# A minibinder against a universal stress protein, change by change

Our starting design was a 64-residue minibinder that sat against the universal stress protein of Meiothermus granaticius, using one strand and one helix. Every structure and binding change we will discuss is a computational prediction, not an experimental observation.

Target sequence: MYQRILMPTDGSECSQKAIDEGLQVAKAMGAQVTFLYAVEDISSALWISPESVPYGLQLVEDLKRVGQEALEKARQAAQGVGIAAETKLVEGKPVEAILEEAKNHDLIVMGTHGRSGLDRFMLGSVTEGVLHHCEKPVLVLRNK

Starting binder: SEEEEKELAEVKEEIEKKIEEIEKKFPAYELEYSSNFKDKEEAKLFLLALEKLYEYLEEKEKKQ

A model of the two together, with the target as the first chain:
Amino acid sequence: MYQRILMPTDGSECSQKAIDEGLQVAKAMGAQVTFLYAVEDISSALWISPESVPYGLQLVEDLKRVGQEALEKARQAAQGVGIAAETKLVEGKPVEAILEEAKNHDLIVMGTHGRSGLDRFMLGSVTEGVLHHCEKPVLVLRNK
Amino acid sequence: SEEEEKELAEVKEEIEKKIEEIEKKFPAYELEYSSNFKDKEEAKLFLLALEKLYEYLEEKEKKQ
């Protein structure tokens, strides 16, 4: 029986730490891994005027490049522990992208946003949205 | 069925115990999770993931 684990990333150090820990769990389970990066939809910036369209398109390309770099770092981490991982870059709201991809997976492992003491009193809106709406088991890894 | 619900509840109890064990032994480590398991097999998969996380954290702590 094959087990598939989805590991969303936003490119942050926090999400990468969760990936590194999640990969150890996935290896021990003999699971396959998919990394997902959601590029925020900025279509509202594109419709403001014809003169703003080139700037919006450049921003989209820059965001995609950041996402591709984050996914490659995650893939290299998986390769380092012997896991052949898939990477997916999608456009859209992160929670919706994660929920849709979760349909093809058995477990979601994700991190929370970063700095424990200073950072914030919340997990991050993406993580909370996934915890509240996902129909698959979700494990959130946080090192205080 | 009643038997399936009982078995799922038993696995959920094991999950809760493992979560408490992890948080007690590794107080710098905080877990959040969803408990929306459709059946005992899904819950057992989640429990396995927790068991492997526990083993990893033990090993990591020993390395200093």
């Amino acid at each position: 029986m094959y087990q598939r684990i989805l590991m969303p990333t936003d490119g942050s150090e926090c999400s990468q730490k969760a990936i590194d820990e999640g990969l150890q769990v996935a290896k021990a389970m003999g699971a396959q891994v998919t990394f997902l990066y959601a590029v925020e939809d900025i279509s509202s910036a594109l419709w403001i005027s014809p003169e703003s369209v080139p700037y919006g398109l450049q921003l989209v390309e820059d965001l995609k490049r950041v996402g591709q770099e984050a996914l490659e770092k995650a893939r290299q981490a998986a390769q380092g522990v012997g896991i052949a991982a898939e990477t997916k870059l999608v456009e859209g709201k992160p929670v919706e992208a994660i929920l849709e991809e979760a349909k093809n997976h058995d477990l979601i492992v994700m991190g929370t946003h970063g700095r424990s003491g200073l950072d914030r009193f919340m997990l991050g809106s993406v993580t909370e949205g996934v915890l509240h709406h996902c129909e698959k088991p979700v494990l959130v890894l946080r090192n205080k | 069925s009643e038997e399936e619900e009982k078995e799922l509840a038993e696995v959920k109890e094991e999950i809760e115990k493992k979560i408490e064990e992890i948080e007690k032994k590794f107080p710098a480590y905080e877990l959040e999770y969803s408990s929306n398991f459709k059946d005992k097999e899904e819950a057992k998969l989640f429990l396995l993931a927790l068991e492997k996380l526990y083993e990893y954290l033990e090993e990591k702590e020993k390395k200093q």

Along the strand and its flanking loops, binder A28, E30, E32 and S34 formed backbone hydrogen bonds with target K144, R142, V140 and V138, respectively. From the binder's second helix, F46 rested on target L107, P137 and L139, while later turns followed target Q24, V25, A28 and M29. From here on, residues belong to the binder unless marked as the target's.

## A28→R, Y33→W and K52→R

The first candidate combined A28→R, Y33→W and K52→R, and predicted affinity fell. Both arginines repeated their predecessors' contacts, and tryptophan, like tyrosine, only brushed the target. Elsewhere, E30 lost its salt bridge to target K144 and L45 left target D106, which may explain the cost.

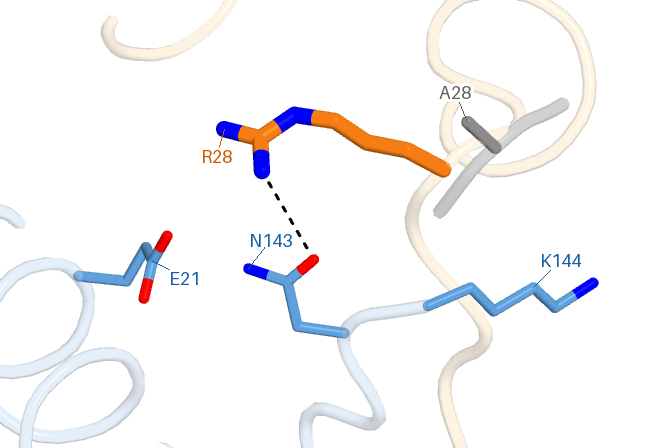
A28→R, with the old side chain in gray, the new in orange, and target E21, N143 and K144 in blue. Here and below, any dashes link polar atoms that lie close in one sampled model; the text goes by what most predictions agree on, which may be fewer bonds.

## L45→A, F46→A and A49→N

Together, L45→A, F46→A and A49→N were predicted to destabilize the complex severely. L45 and A49 had touched target M29, and F46 had covered the hydrophobic patch around target L107. The candidate could not be placed reliably, so lost nonpolar contact is only a plausible explanation.

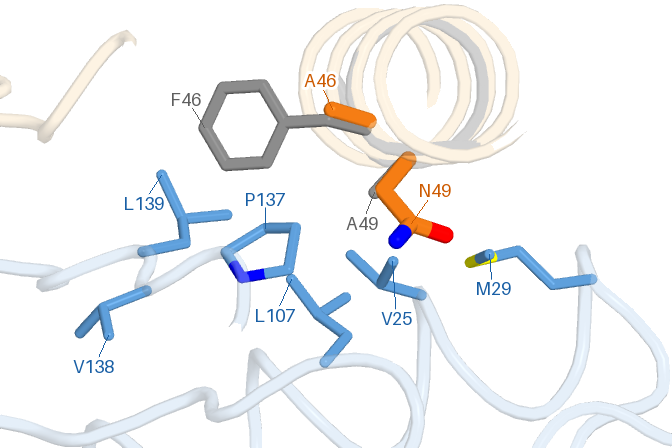
A49→N and F46→A, overlaid on the earlier pose, with target V25, M29, L107, P137 and L139.

## Y29→I and L45→S

With Y29→I and L45→S, predicted affinity rose. Isoleucine gave up tyrosine's hydrogen bond to target E21. Where leucine had leaned on target Q3, M29 and D106, serine hydrogen-bonded to the backbone of target M1 and touched target Y2. E42 and F46 also gained backbone hydrogen bonds to target Y2.

Perhaps the small, polar serine let the target's N-terminus settle closer, though neither change was tested alone. Both were carried forward, replacing the starting design as the running best.

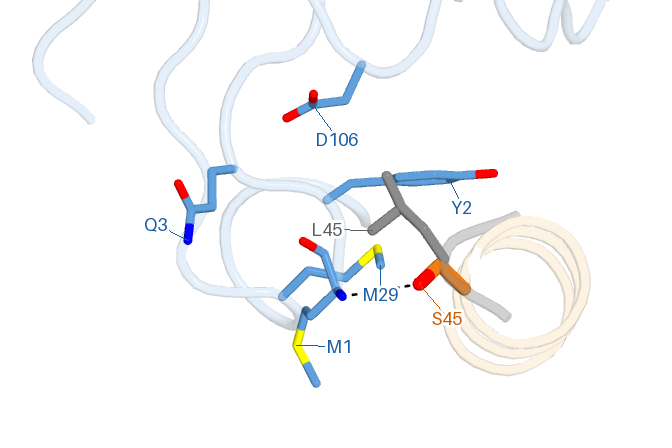
L45→S among target M1, Y2, Q3, M29 and D106.

## E32→F and F46→V

The pair E32→F and F46→V was predicted to be tolerated, with little net effect. Position 32 traded a salt bridge with target R142 for packing against target R120, L123, V140 and R142. Valine only grazed the patch F46 had covered. A gain and a loss may have cancelled, and neither change was kept.

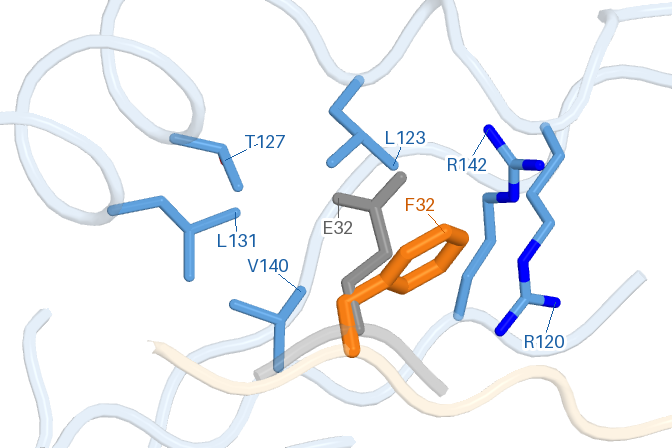
E32→F beside target R120, L123, L131, V140 and R142.

## L31→S, E32→A and F46→Y

For L31→S, E32→A and F46→Y, the predicted effect was strongly negative. Serine lost leucine's contact with target L141, and alanine removed the salt bridge to target R142. Tyrosine gained a hydrogen bond to the backbone of target V138, but the S34 side chain lost its own. The strand's backbone pairing survived, suggesting that pairing alone was insufficient.

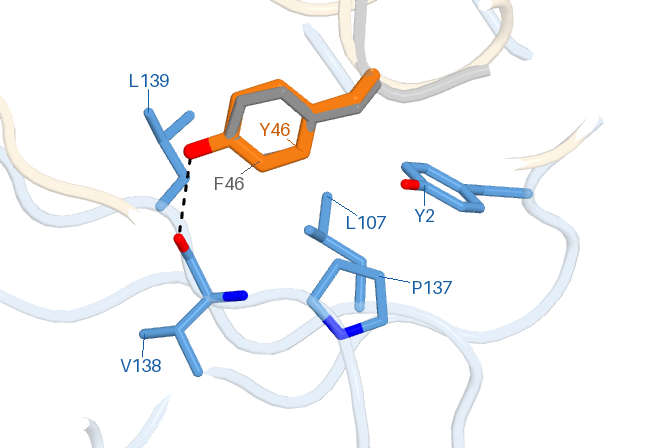
F46→Y with target Y2, L107, P137, V138 and L139.

## A28→T, L31→I and S34→L

Next came A28→T, L31→I and S34→L, which were expected to hurt. The first two preserved their contacts. Leucine reached target L131 and C134 but lacked serine's hydroxyl for bonding to the backbone of target V138. Meanwhile, F46 slipped from target P137, and L48 from target M1 and M29, so the cost may have been spread out.

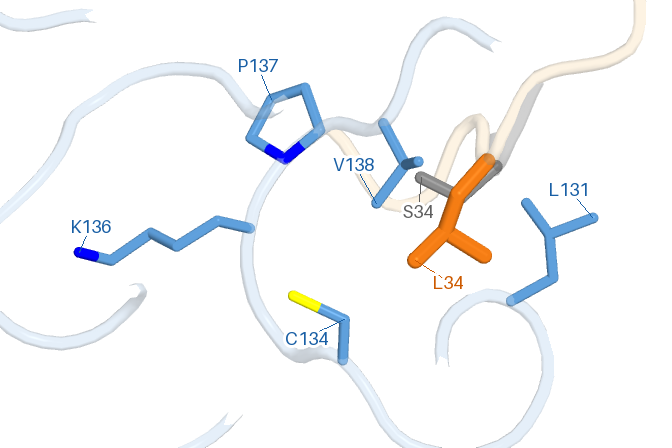
S34→L near target L131, C134 and V138.

## S34→V and L48→M

Predicted affinity fell sharply with S34→V and L48→M. Methionine kept leucine's contacts with target M1 and M29. Valine lay against target L131 and V138, but the side-chain hydrogen bond disappeared again. That makes position 34 our likelier suspect, since covering a polar backbone group without offering it a partner tends to be costly.

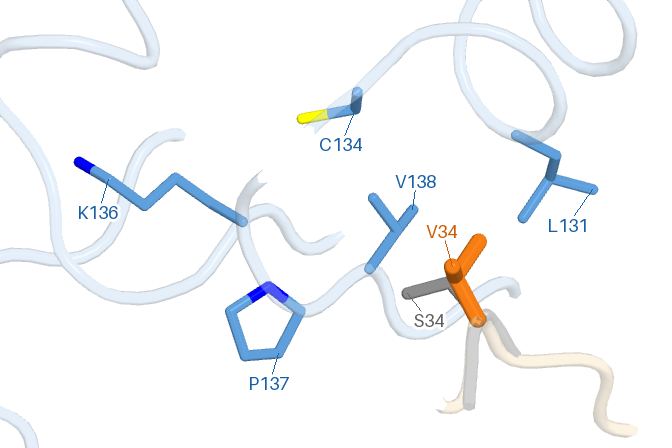
S34→V alongside target L131, P137 and V138.

## S34→I and L53→V

The candidate carrying S34→I and L53→V was predicted to be much less stable in complex. Isoleucine could not supply serine's side-chain bond, and valine shortened a residue already only just reaching target E21, V25 and L141. No dependable bound structure emerged to show which mattered.

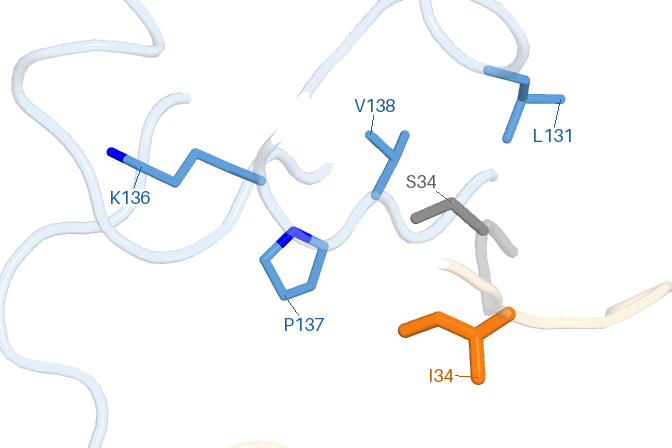
S34→I, superimposed on the earlier pose, with target L131, K136, P137 and V138.

## A28→S and E30→N

A28→S with E30→N left predicted affinity about level. The backbone bonds to target K144 and R142 persisted, and asparagine added a hydrogen bond to target K144. This end of the strand apparently accepted these modest polar replacements, but the running best stayed unchanged.

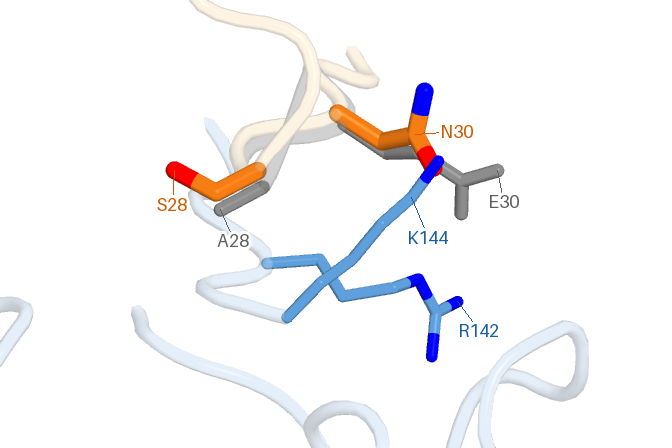
E30→N and A28→S next to target R142 and K144.

## E30→Q and L31→N

Combining E30→Q and L31→N was predicted to be highly damaging. E30 had paired with target R142, and L31 had rested against target L141; the new arrangement was too uncertain to read. Since position 30 had just accepted an amide, losing the hydrophobic leucine seems the more probable cause.

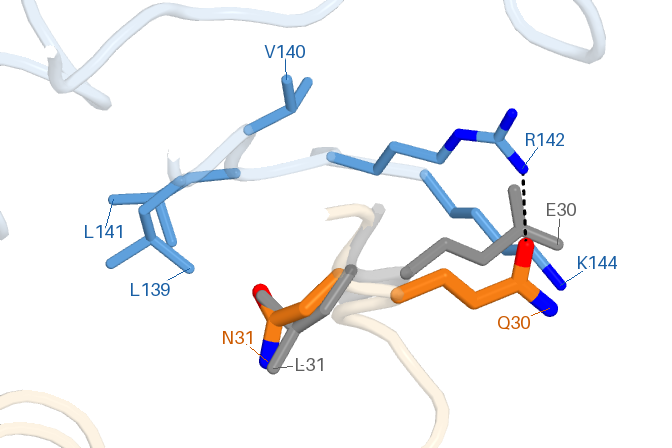
E30→Q and L31→N with target L139, V140, L141, R142 and K144.

## F46→Y, L50→K and L53→F

F46→Y, L50→K and L53→F were expected to hurt badly. F46 and L50 had both contacted target L139, so lysine may have brought charge onto a nonpolar surface while the other changes added bulk. With no trustworthy placement, we cannot separate those effects.

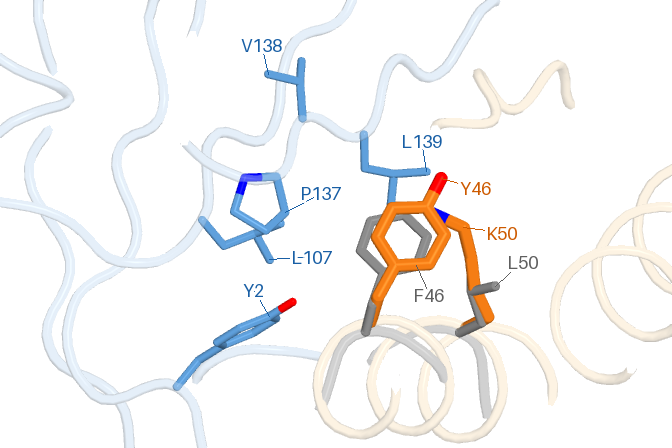
F46→Y and L50→K, laid onto the earlier pose, with target Y2, L107, P137 and L139.

## E30→S, S34→T and F46→Y

The predicted effect of E30→S, S34→T and F46→Y was negative. Position 30 kept its backbone bond while its packing shifted from target K144 to R142. Threonine preserved serine's hydrogen bonds to target V138, and tyrosine added one to the same residue. These contacts do not explain the decline.

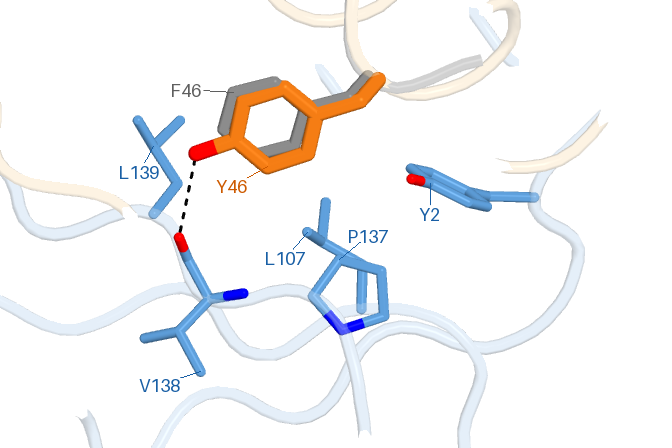
F46→Y amid target Y2, L107, P137, V138 and L139.

## E30→V and S34→A

With E30→V and S34→A, predicted affinity dropped steeply. Valine removed a negative charge near target R142 and K144, and alanine removed the hydroxyl that had bonded to target V138. Either could have contributed, but the candidate's position on the target remained unresolved.

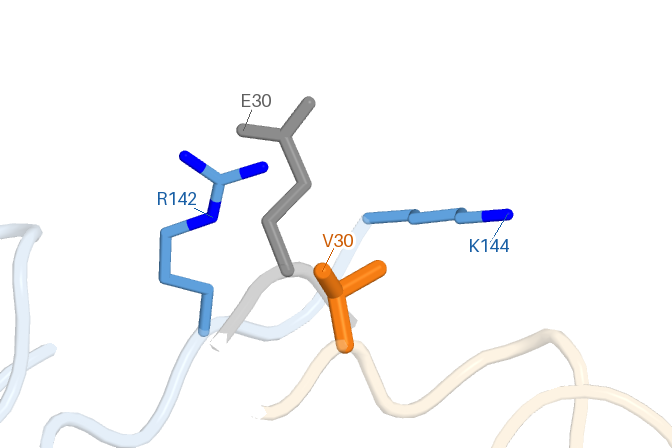
E30→V beside target R142 and K144.

## E4→A, K52→I and L57→F

E4→A, K52→I and L57→F were predicted to stabilize the complex. Lysine had contacted target A28, whereas isoleucine spread across target V25, A28 and M29. Phenylalanine settled against target E21, which leucine had only skimmed. Position 4 made no lasting target contact in either form.

A49 also gained contact with target V25, while L50 left target L139. Fuller nonpolar coverage of the target helix is a reasonable explanation, though no change was isolated. All three joined the running best.

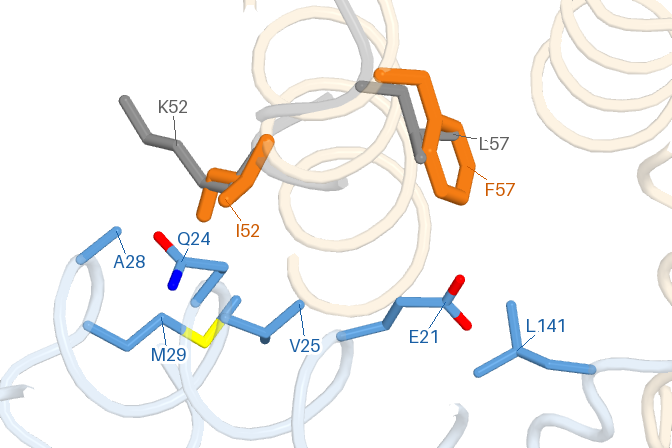
K52→I and L57→F facing target E21, Q24, V25, A28 and M29.

## Y33→K and S45→E

Introducing Y33→K and S45→E was predicted to destabilize the complex greatly. Y33 had made only glancing contact, but S45 had nestled against target M1 and Y2. A longer, charged glutamate might not fit there, or lysine might disturb the binder's own fold. No reliable structure was available to decide.

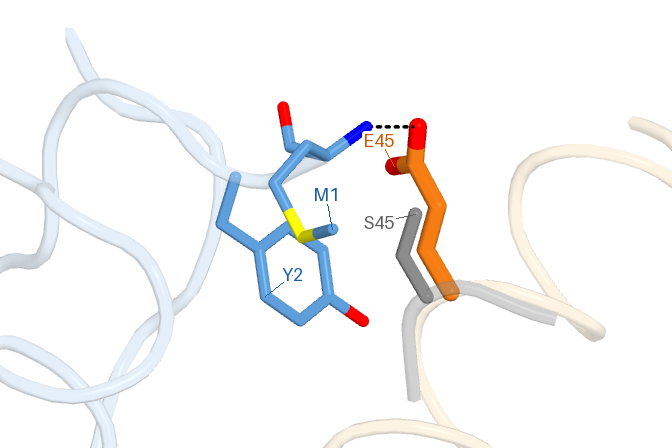
S45→E near target M1 and Y2.

## S34→N and E42→D

S34→N and E42→D were predicted to be roughly neutral. Asparagine retained serine's bonding to target V138 and also reached the backbone of target C134 and K136. Aspartate added a hydrogen bond to target Y2 but lost glutamate's contact with target P137. Extra hydrogen bonds brought no clear advantage, and neither change was retained.

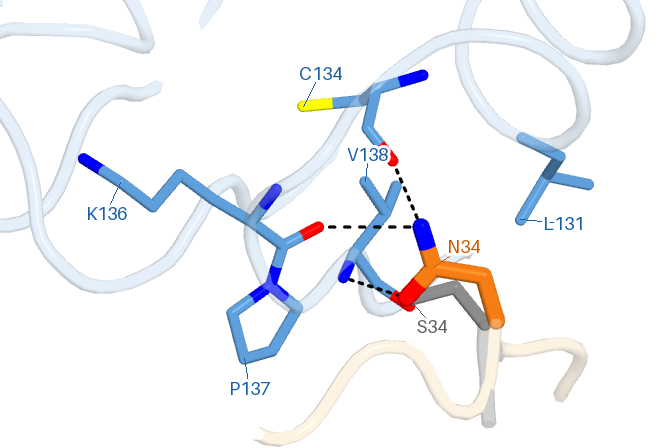
S34→N with target L131, C134, K136, P137 and V138.

## The overall best design and what the target wanted

The overall best carried E4→A, Y29→I, L45→S, K52→I and L57→F. Its predicted affinity was far above the starting design's, and its interface was modelled with confidence.

Final binder: SEEAEKELAEVKEEIEKKIEEIEKKFPAIELEYSSNFKDKEEAKSFLLALEILYEYFEEKEKKQ

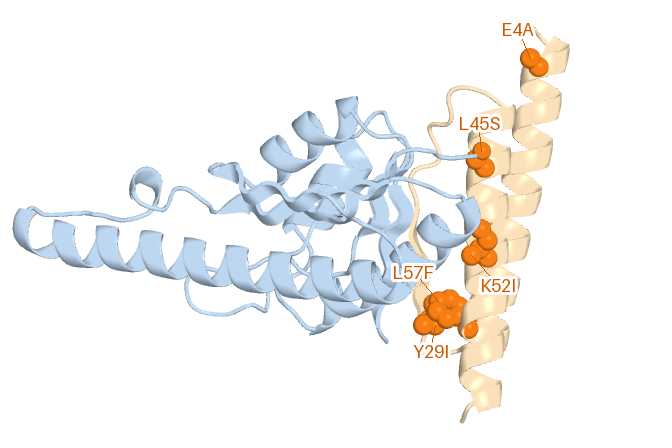
The final complex, with the target in pale blue, the binder in pale orange, and side chains that differ from the start as orange spheres.

So what should we take away? Bearing in mind that changes always came in groups, the predictions favored backbone pairing through binder positions 28, 30, 32 and 34, with leucine at 31 against target L141. At 34, they favored serine or asparagine, whose polar side chains reached the target backbone.

On the helix, they favored a small serine at 45 beside the target's N-terminus, phenylalanine at 46 over target L107, P137 and L139, and hydrophobic side chains at 48, 49, 52, 53 and 57 along the target helix. They disfavored combinations that made 31 polar, made 34 nonpolar, placed charge at 45 or 50, or put tyrosine at 46.